# Reading a nanobody interface, mutation by mutation

A tyrosine stands out from a helix of our target, a BolA family transcriptional regulator from Alphaproteobacteria, and side chains from all three binding loops of a nanobody gather around it. Every structure and outcome here is computed, by building models of the complex and assessing them, and none is measured.

Target: MCDGADIMVSIIKIDNKLRSAFHPDYLEVSDDSLAHKGHLNYKQGTVTHIKIKIKSSSFKDKTKISMHQLIYKTLAEEIKMGLHAISIEADE

Starting nanobody: QVQLQESGGGLVQPGGSLRLSCAASGSLDNLIGSGWYRQAPGKQREPVAISFTFEDDYYAEPVKGRFTISRDNAQNKVYLQMNSLKPEDTAVYYCWLFLLDESGTSWGQGTQVTVSS

Predicted structure:
């Protein structure tokens, strides 16, 4: 038995996962899904489009490509569940 | 597990063009990133063109405006169109995929590109 929370992407869960993985000095996760209402990939009732602003010392000496890979690996479950537009601003 | 094979390399004159192809032997449904790295003799492997699904494509500064990455999901292929080739582009080019399944990152075997008159 699944309820909607178990099969839907949540901003709170994303925020918690990023904090646990990167222990950031700054983290902002914004739901940008409504700005894309009516587009092919939009799904009403779940988070599909987010913006992440993150600053973490765990990104020291990492390339932009590497930082983005780490964030995508951390959010793999959410991406499989329907999160498919992720704007990332990552710094050390 | 995804297996990758590059093709399309070879010898070309300066100013010429090549199209590299990367064929994948598995599903790309979980593909989040794809791209091309290159390694010239005596140098470290470096990114050339990287496409993450959710972001604008990245191109290394020396190749901007000359190289274009593209993808054909129906055929499980990733391409690199290389125009206005220069001797400095001589390297082994590697296909790179980043999938969210347990495979993670996958690399091809490499294809040689040689730009010489």
């Amino acid at each position: 038995m699944c309820d909607g929370a178990d099969i839907m992407v949540s901003i709170i869960k994303i925020d918690n996962k990023l904090r646990s993985a990167f222990h950031p000095d700054y983290l902002e996760v914004s739901d940008d899904s409504l700005a894309h209402k009516g587009h092919l990939n939009y799904k009403q009732g779940t988070v599909t489009h987010i913006k992440i602003k993150i600053k973490s010392s765990s990104f020291k000496d990492k390339t932009k490509i590497s930082m983005h890979q780490l964030i995508y690996k951390t959010l793999a479950e959410e991406i499989k569940m329907g999160l498919h537009a992720i704007s990332i601003e990552a710094d050390e | 597990q995804v297996q990758l094979q590059e093709s399309g390399g070879g010898l070309v004159q300066p100013g010429g063009s090549l199209r590299l192809s990367c064929a994948a032997s598995g599903s790309l449904d979980n593909l989040i990133g794809s791209g091309w790295y290159r390694q010239a003799p005596g140098k470290q492997r470096e990114p050339v063109a990287i496409s993450f699904t959710f972001e604008d494509d990245y191109y290394a500064e020396p190749v901007k405006g000359r190289f274009t990455i593209s993808r054909d999901n129906a055929q499980n292929k990733v391409y690199l169109q290389m125009n206005s080739l220069k001797p400095e582009d001589t390297a082994v080019y590697y296909c790179w995929l980043f999938l969210l399944d347990e495979s993670g990152t996958s690399w091809g075997q490499g294809t040689q590109v040689t730009v010489s008159s």

Numbering runs sequentially along each chain and follows no antibody scheme. The tyrosine is target Y72, flanked by helical I65, H68, Q69, K73, A76, I79 and K80. Nearby, target L83 and H84 lead into a strand bearing A85, I86 and I88.

Mutations are always in the binder. Each candidate is made from the reference, initially the starting design, and its mutations carry forward only if it replaces that reference.

## 1. Positions 32, 54 and 103

Q: We change I to L at position 32 (CDR1), F to L at 54 (CDR2) and S to E at 103 (CDR3). I32 touches target Y72, F54 touches Y72, I79, H84, A85 and I86, and S103 has no steady partner. Candidate and reference are predicted to bind about equally: true or false?

A: False; the candidate is predicted to bind better and becomes the reference. L32 adds target I79, and E103 grazes K73. L54 keeps the old contacts, adds L83, and hydrogen-bonds through its backbone to Y72 and the backbone of I86. Binder Y37 also reaches I65, while L100 leaves I79. Leucine may let CDR2 settle closer to the strand, though no mutation is isolated.

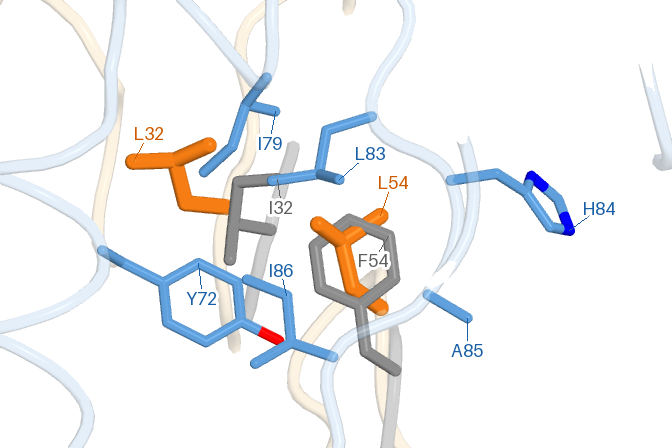
F to L at 54 and I to L at 32 near target Y72, I79 and I86, with old side chains gray, new ones orange and target residues blue. Here and below, any dashes link polar atoms that lie close in one sampled model; a bond that most other predictions lack is treated as absent in the text.

## 2. Positions 52 and 54

Q: In CDR2, F52 lies against target I65, H68, Q69 and Y72, and L54 sits between Y72 and the strand. Do F to R at position 52 and L to W at 54 improve predicted binding?

A: No, they make it far worse, and no reliable complex emerges. Arginine may bury a charge, or tryptophan may crowd the strand.

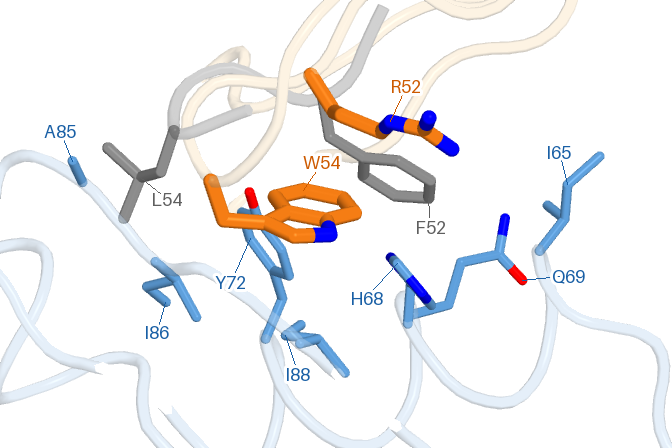
F to R at 52 and L to W at 54, overlaid on the earlier pose near target H68, Y72 and I86.

## 3. Position 55

Q: E55, in CDR2, hydrogen-bonds to target H68 and Y72 and rests against Y72. Is E to L at position 55 worth pursuing?

A: No, predicted binding is far worse, with the binder's placement uncertain. Leucine's side chain cannot accept hydrogen bonds, so this lone mutation suggests that those polar links matter.

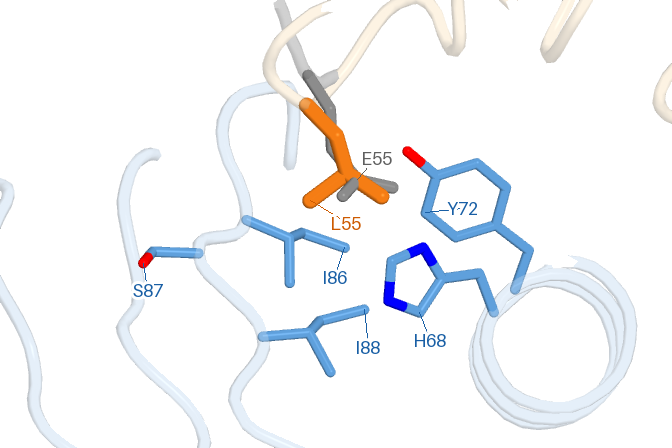
E to L at 55 beside target H68 and Y72.

## 4. Position 52

Q: Suppose we swap F to V at position 52, where the ring spans target I65, H68, Q69 and Y72. Would that be an upgrade?

A: No, a large predicted downgrade. The binder adopts another pose, with V52 against Y72 and I79. Valine is hydrophobic but probably too short to cover the same stretch of helix.

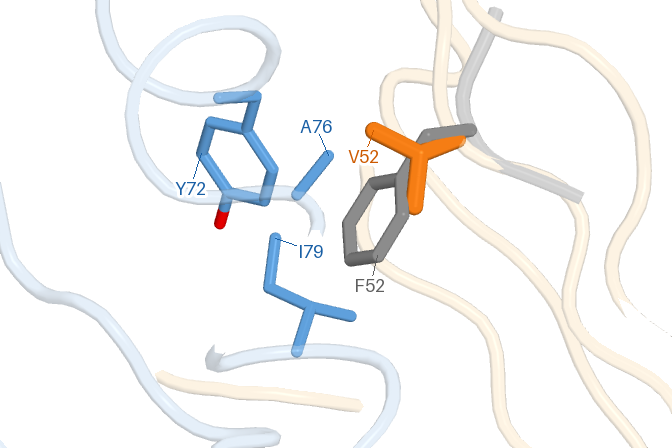
F to V at 52 near target Y72 and I79, with the old binder overlaid on the new pose.

## 5. Positions 32 and 50

Q: L32 touches target Y72 and I79, and I50, in CDR2, touches I65. Are L to Y at position 32 and I to L at 50 positive, negative or null for predicted affinity?

A: Strongly negative, most likely, and the model finds no convincing arrangement. Tyrosine's bulk or the shifted branch at 50 could disturb the fit; we cannot tell which.

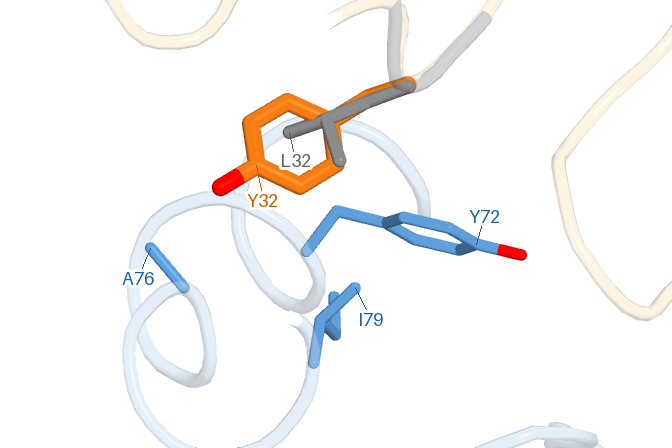
L to Y at 32, overlaid on the earlier pose near target Y72, A76 and I79.

## 6. Positions 50, 54 and 100

Q: I50 meets target I65, L54 fills the space by I79 and I86, and CDR3's L100 touches A76 and K80. Is binding enhanced by I to S at position 50, L to D at 54 and L to F at 100?

A: No, it is predicted to be greatly diminished, without a trustworthy pose. Serine and aspartate put polar groups against hydrophobic partners, a plausible cost, though phenylalanine may contribute too.

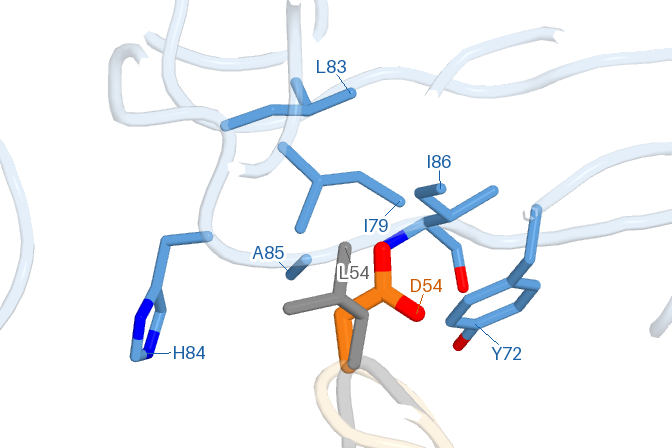
L to D at 54, overlaid on the earlier pose near target Y72, I79 and I86.

## 7. Positions 55 and 103

Q: E55 bonds to target H68 and Y72, while E103 only brushes K73. With E to W at both positions 55 and 103, predicted binding stays about equal: true or false?

A: False; it is far worse, and the docking is unresolved. As with leucine, losing the carboxylate at 55 may be enough, which leaves the effect at 103 unknown.

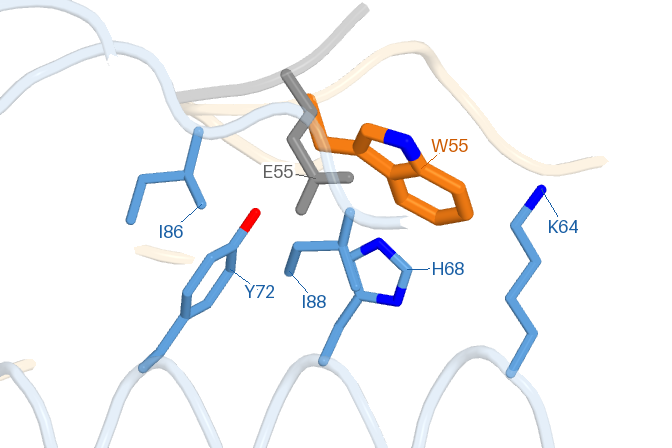
E to W at 55 near target H68, Y72 and I88.

## 8. Position 98

Q: F98, in CDR3, rests on target Q69 and K73. Does F to I at position 98 help the binder stick?

A: No, predicted binding falls sharply, and no dependable pose remains. Hydrophobicity alone seems insufficient: a flat ring may lie along these long side chains better than branched isoleucine does.

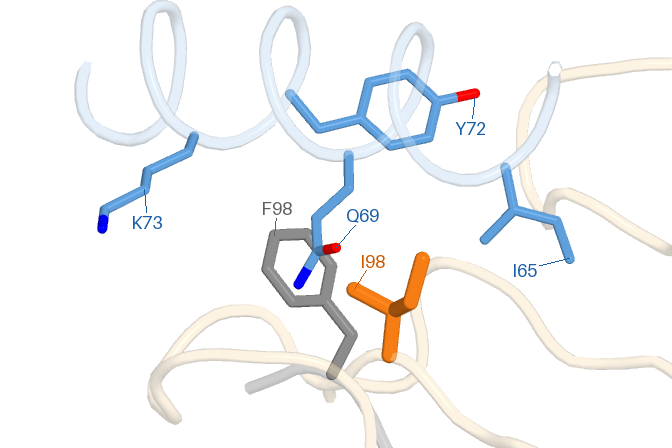
F to I at 98 near target Q69, Y72 and K73.

## 9. Positions 50 and 52

Q: I50 and F52 both contact target I65, and F52 extends to H68, Q69 and Y72. Are I to R at position 50 and F to P at 52 worth pursuing?

A: No, the candidate is predicted to bind far worse and cannot be placed reliably. Charge beside I65, the missing ring and proline's backbone constraint are all possible causes.

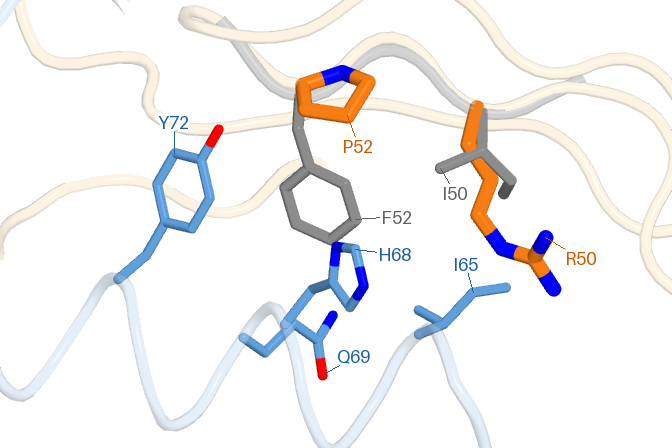
I to R at 50 and F to P at 52, overlaid on the earlier pose near target I65 and Y72.

## 10. Positions 54 and 98

Q: L54 links target Y72 to the strand, and F98 touches Q69 and K73. Would L to F at position 54 with F to Y at 98 be an upgrade?

A: No, a steep predicted downgrade, with no settled pose. The starting design accommodates F54, so the added hydroxyl at 98, or the combination in this background, may be responsible.

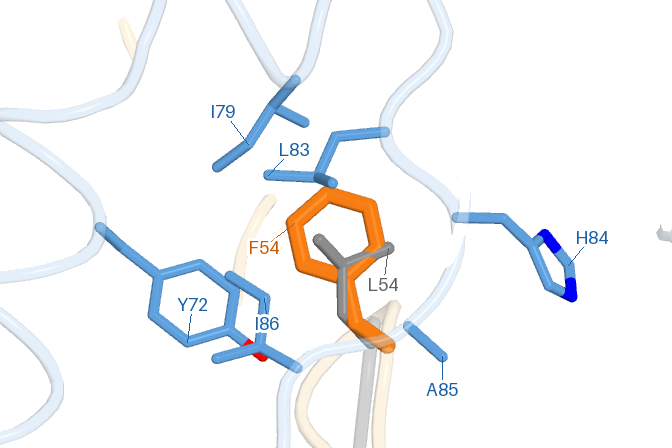
L to F at 54, overlaid on the earlier pose near target Y72, I79 and I86.

## 11. Positions 32 and 98

Q: L32 contacts target Y72 and I79; F98 contacts Q69 and K73. How do L to F at position 32 and F to N at 98 rate for predicted affinity?

A: Negative, most likely. F32 trades I79 for H68 and Q69, keeping Y72. N98 hydrogen-bonds to Q69 but leaves K73. Binder T105 loses its bond to Q69, Y37 leaves I65, and L54 leaves L83. The new bond apparently cannot repay these losses, although it may explain why this candidate suffers less than the one with isoleucine at 98.

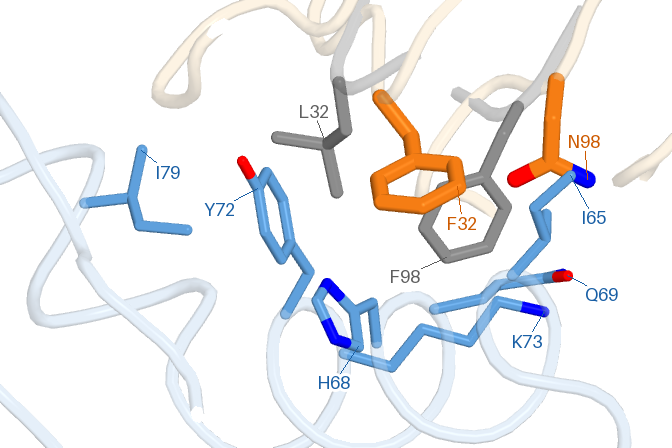
L to F at 32 and F to N at 98 near target Q69, Y72 and I79.

## 12. Position 100

Q: L100 leans on target A76 and K80. Is binding enhanced by L to V at position 100?

A: Yes, it is predicted to be enhanced, and this becomes the reference. V100 only skims A76, binder W96 gains contact with Q69, and Y37 leaves I65. The contacts do not clearly explain the gain; perhaps a shorter side chain lets CDR3 seat more comfortably.

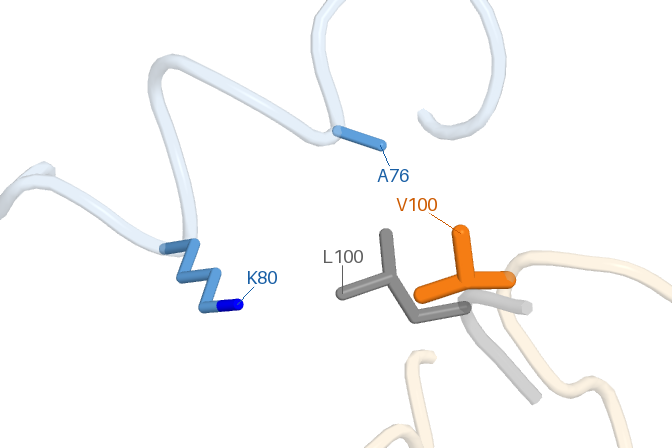
L to V at 100 near target A76 and K80.

## 13. Positions 96, 98 and 103

Q: In CDR3, W96 now touches target I65 and Q69, F98 touches Q69, Y72 and K73, and E103 grazes K73. W to A at position 96, F to L at 98 and E to K at 103 leave predicted binding about equal: true or false?

A: False; it is far worse. A96 and K103 have no steady partners, and L98 just brushes I65 and Q69. Despite gains elsewhere, binder F52 loses H68 and Q69, and L32 loses I79. Removing both aromatics probably unseats the binder, and lysine may be repelled by K73.

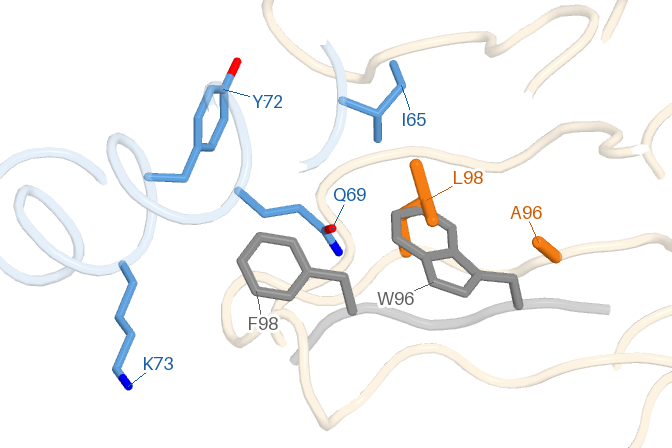
W to A at 96 and F to L at 98 near target I65, Q69 and K73.

## 14. Positions 53 and 57

Q: In CDR2, T53 lightly touches target Y72, and D57 has no steady contact. Do T to V at position 53 and D to P at 57 improve binding?

A: Yes, in the prediction, and this becomes the reference. V53 rests against Y72, binder F98 leaves that ring, and P57 makes no lasting contact. Replacing a hydroxyl with a methyl may suit the tyrosine, and proline may stiffen the loop, but neither is tested alone.

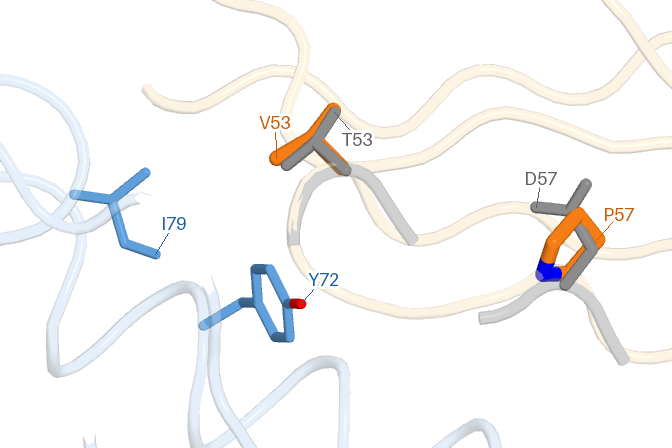
T to V at 53 and D to P at 57, with target Y72 and I79.

## 15. Positions 32, 50 and 52

Q: L32 touches target Y72 and I79, I50 touches I65, and F52 spans I65 to Y72. Are L to S at position 32, I to V at 50 and F to V at 52 worth pursuing?

A: No, predicted binding is far worse, in a different pose. S32 touches Y72, V50 grazes I79 and K80, and V52 meets Y72 and I79. Valine at 52 also displaces the binder by itself, so it may suffice here.

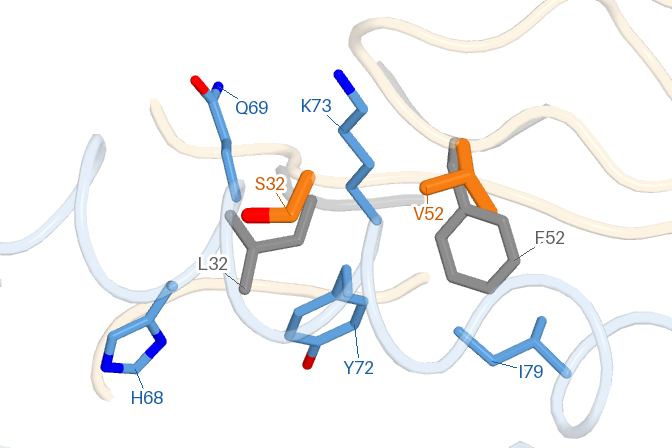
L to S at 32 and F to V at 52 near target Y72 and I79, with the old binder overlaid on the new pose.

## 16. Position 54

Q: L54 nestles among target Y72, I79, L83, H84, A85 and I86. Would L to E at position 54 be an upgrade?

A: No, a severe predicted downgrade. The pose changes, and E54 holds no steady contact. Burying a carboxylate in this mostly hydrophobic hollow probably costs too much lost hydration.

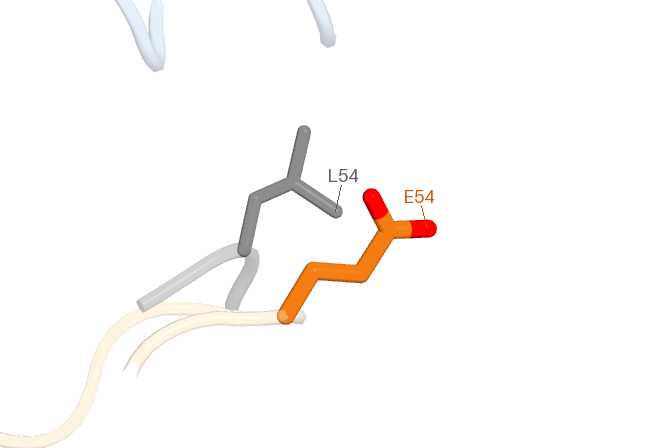
L to E at 54, with the old binder overlaid on the new pose and no target residue close enough to draw.

## 17. Positions 32, 54 and 98

Q: L32 and L54 both touch target Y72 and I79, and F98 touches Q69. How do L to V at position 32, L to R at 54 and F to Q at 98 rate for predicted affinity?

A: Strongly negative, most likely, with no credible complex. Positive charge may suit the hollow at 54 no better than negative charge, though the accompanying mutations cloud that inference.

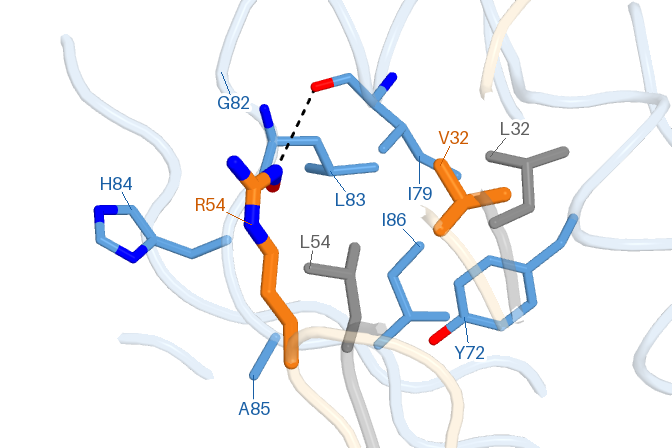
L to V at 32 and L to R at 54 near target Y72, I79 and I86.

## 18. Positions 54, 98 and 99

Q: L54 bonds to target Y72 and I86, F98 touches Q69, and CDR3's L99 has no steady partner. Is binding enhanced by L to F at position 54, F to Q at 98 and L to R at 99?

A: No, it is predicted to be much diminished, and the pose is uncertain. Restoring F54 again coincides with replacing F98, so we cannot separate their effects, or that of R99.

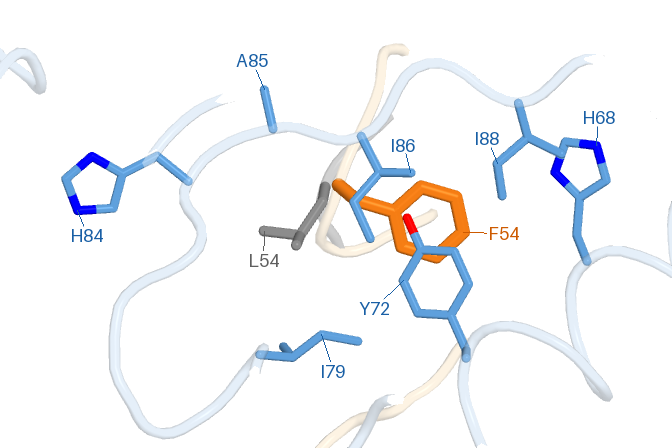
L to F at 54, overlaid on the earlier pose near target Y72, I79 and I86.

## What this target wants

The best design is candidate 14, predicted to bind far better than the start, with a confidently modelled interface. It carries L32, V53, L54, P57, V100 and E103, and its N30 hydrogen-bonds to target K80.

Final nanobody: QVQLQESGGGLVQPGGSLRLSCAASGSLDNLLGSGWYRQAPGKQREPVAISFVLEDPYYAEPVKGRFTISRDNAQNKVYLQMNSLKPEDTAVYYCWLFLVDEEGTSWGQGTQVTVSS

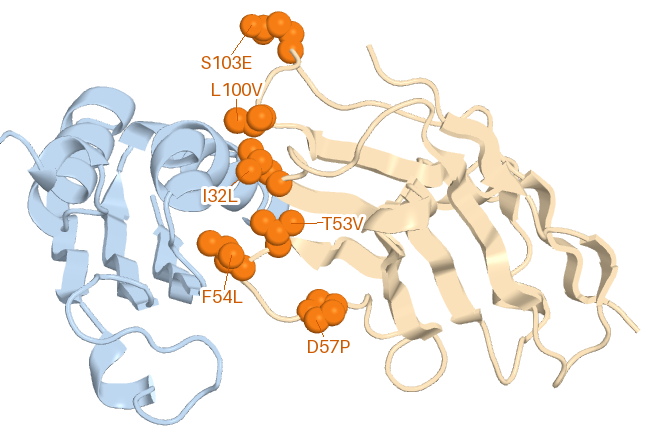
The final complex, with the target pale blue, the binder pale orange and side chains that differ from the start as orange spheres.

The predictions favor surrounding target Y72 with binder L32, F52, V53 and L54. Position 52 appears to need a broad ring along the helix. Position 54 suits a hydrophobic residue, leucine in the best design, whose backbone can pair with target I86. Position 55 favors glutamate, bonding to target H68 and Y72.

Farther out, the favored design keeps binder P47 and I50 against target I65, and W96 and F98 against Q69, with valine preferred to leucine at 100 beside A76. The individual value of the mutations at 32, 53, 57 and 103 remains unresolved.

The predictions argue against charge at 54, shrinking 52, making 55 hydrophobic and replacing F98, although most of those replacements come with other mutations. Even a similarly hydrophobic side chain can fare badly when its shape differs.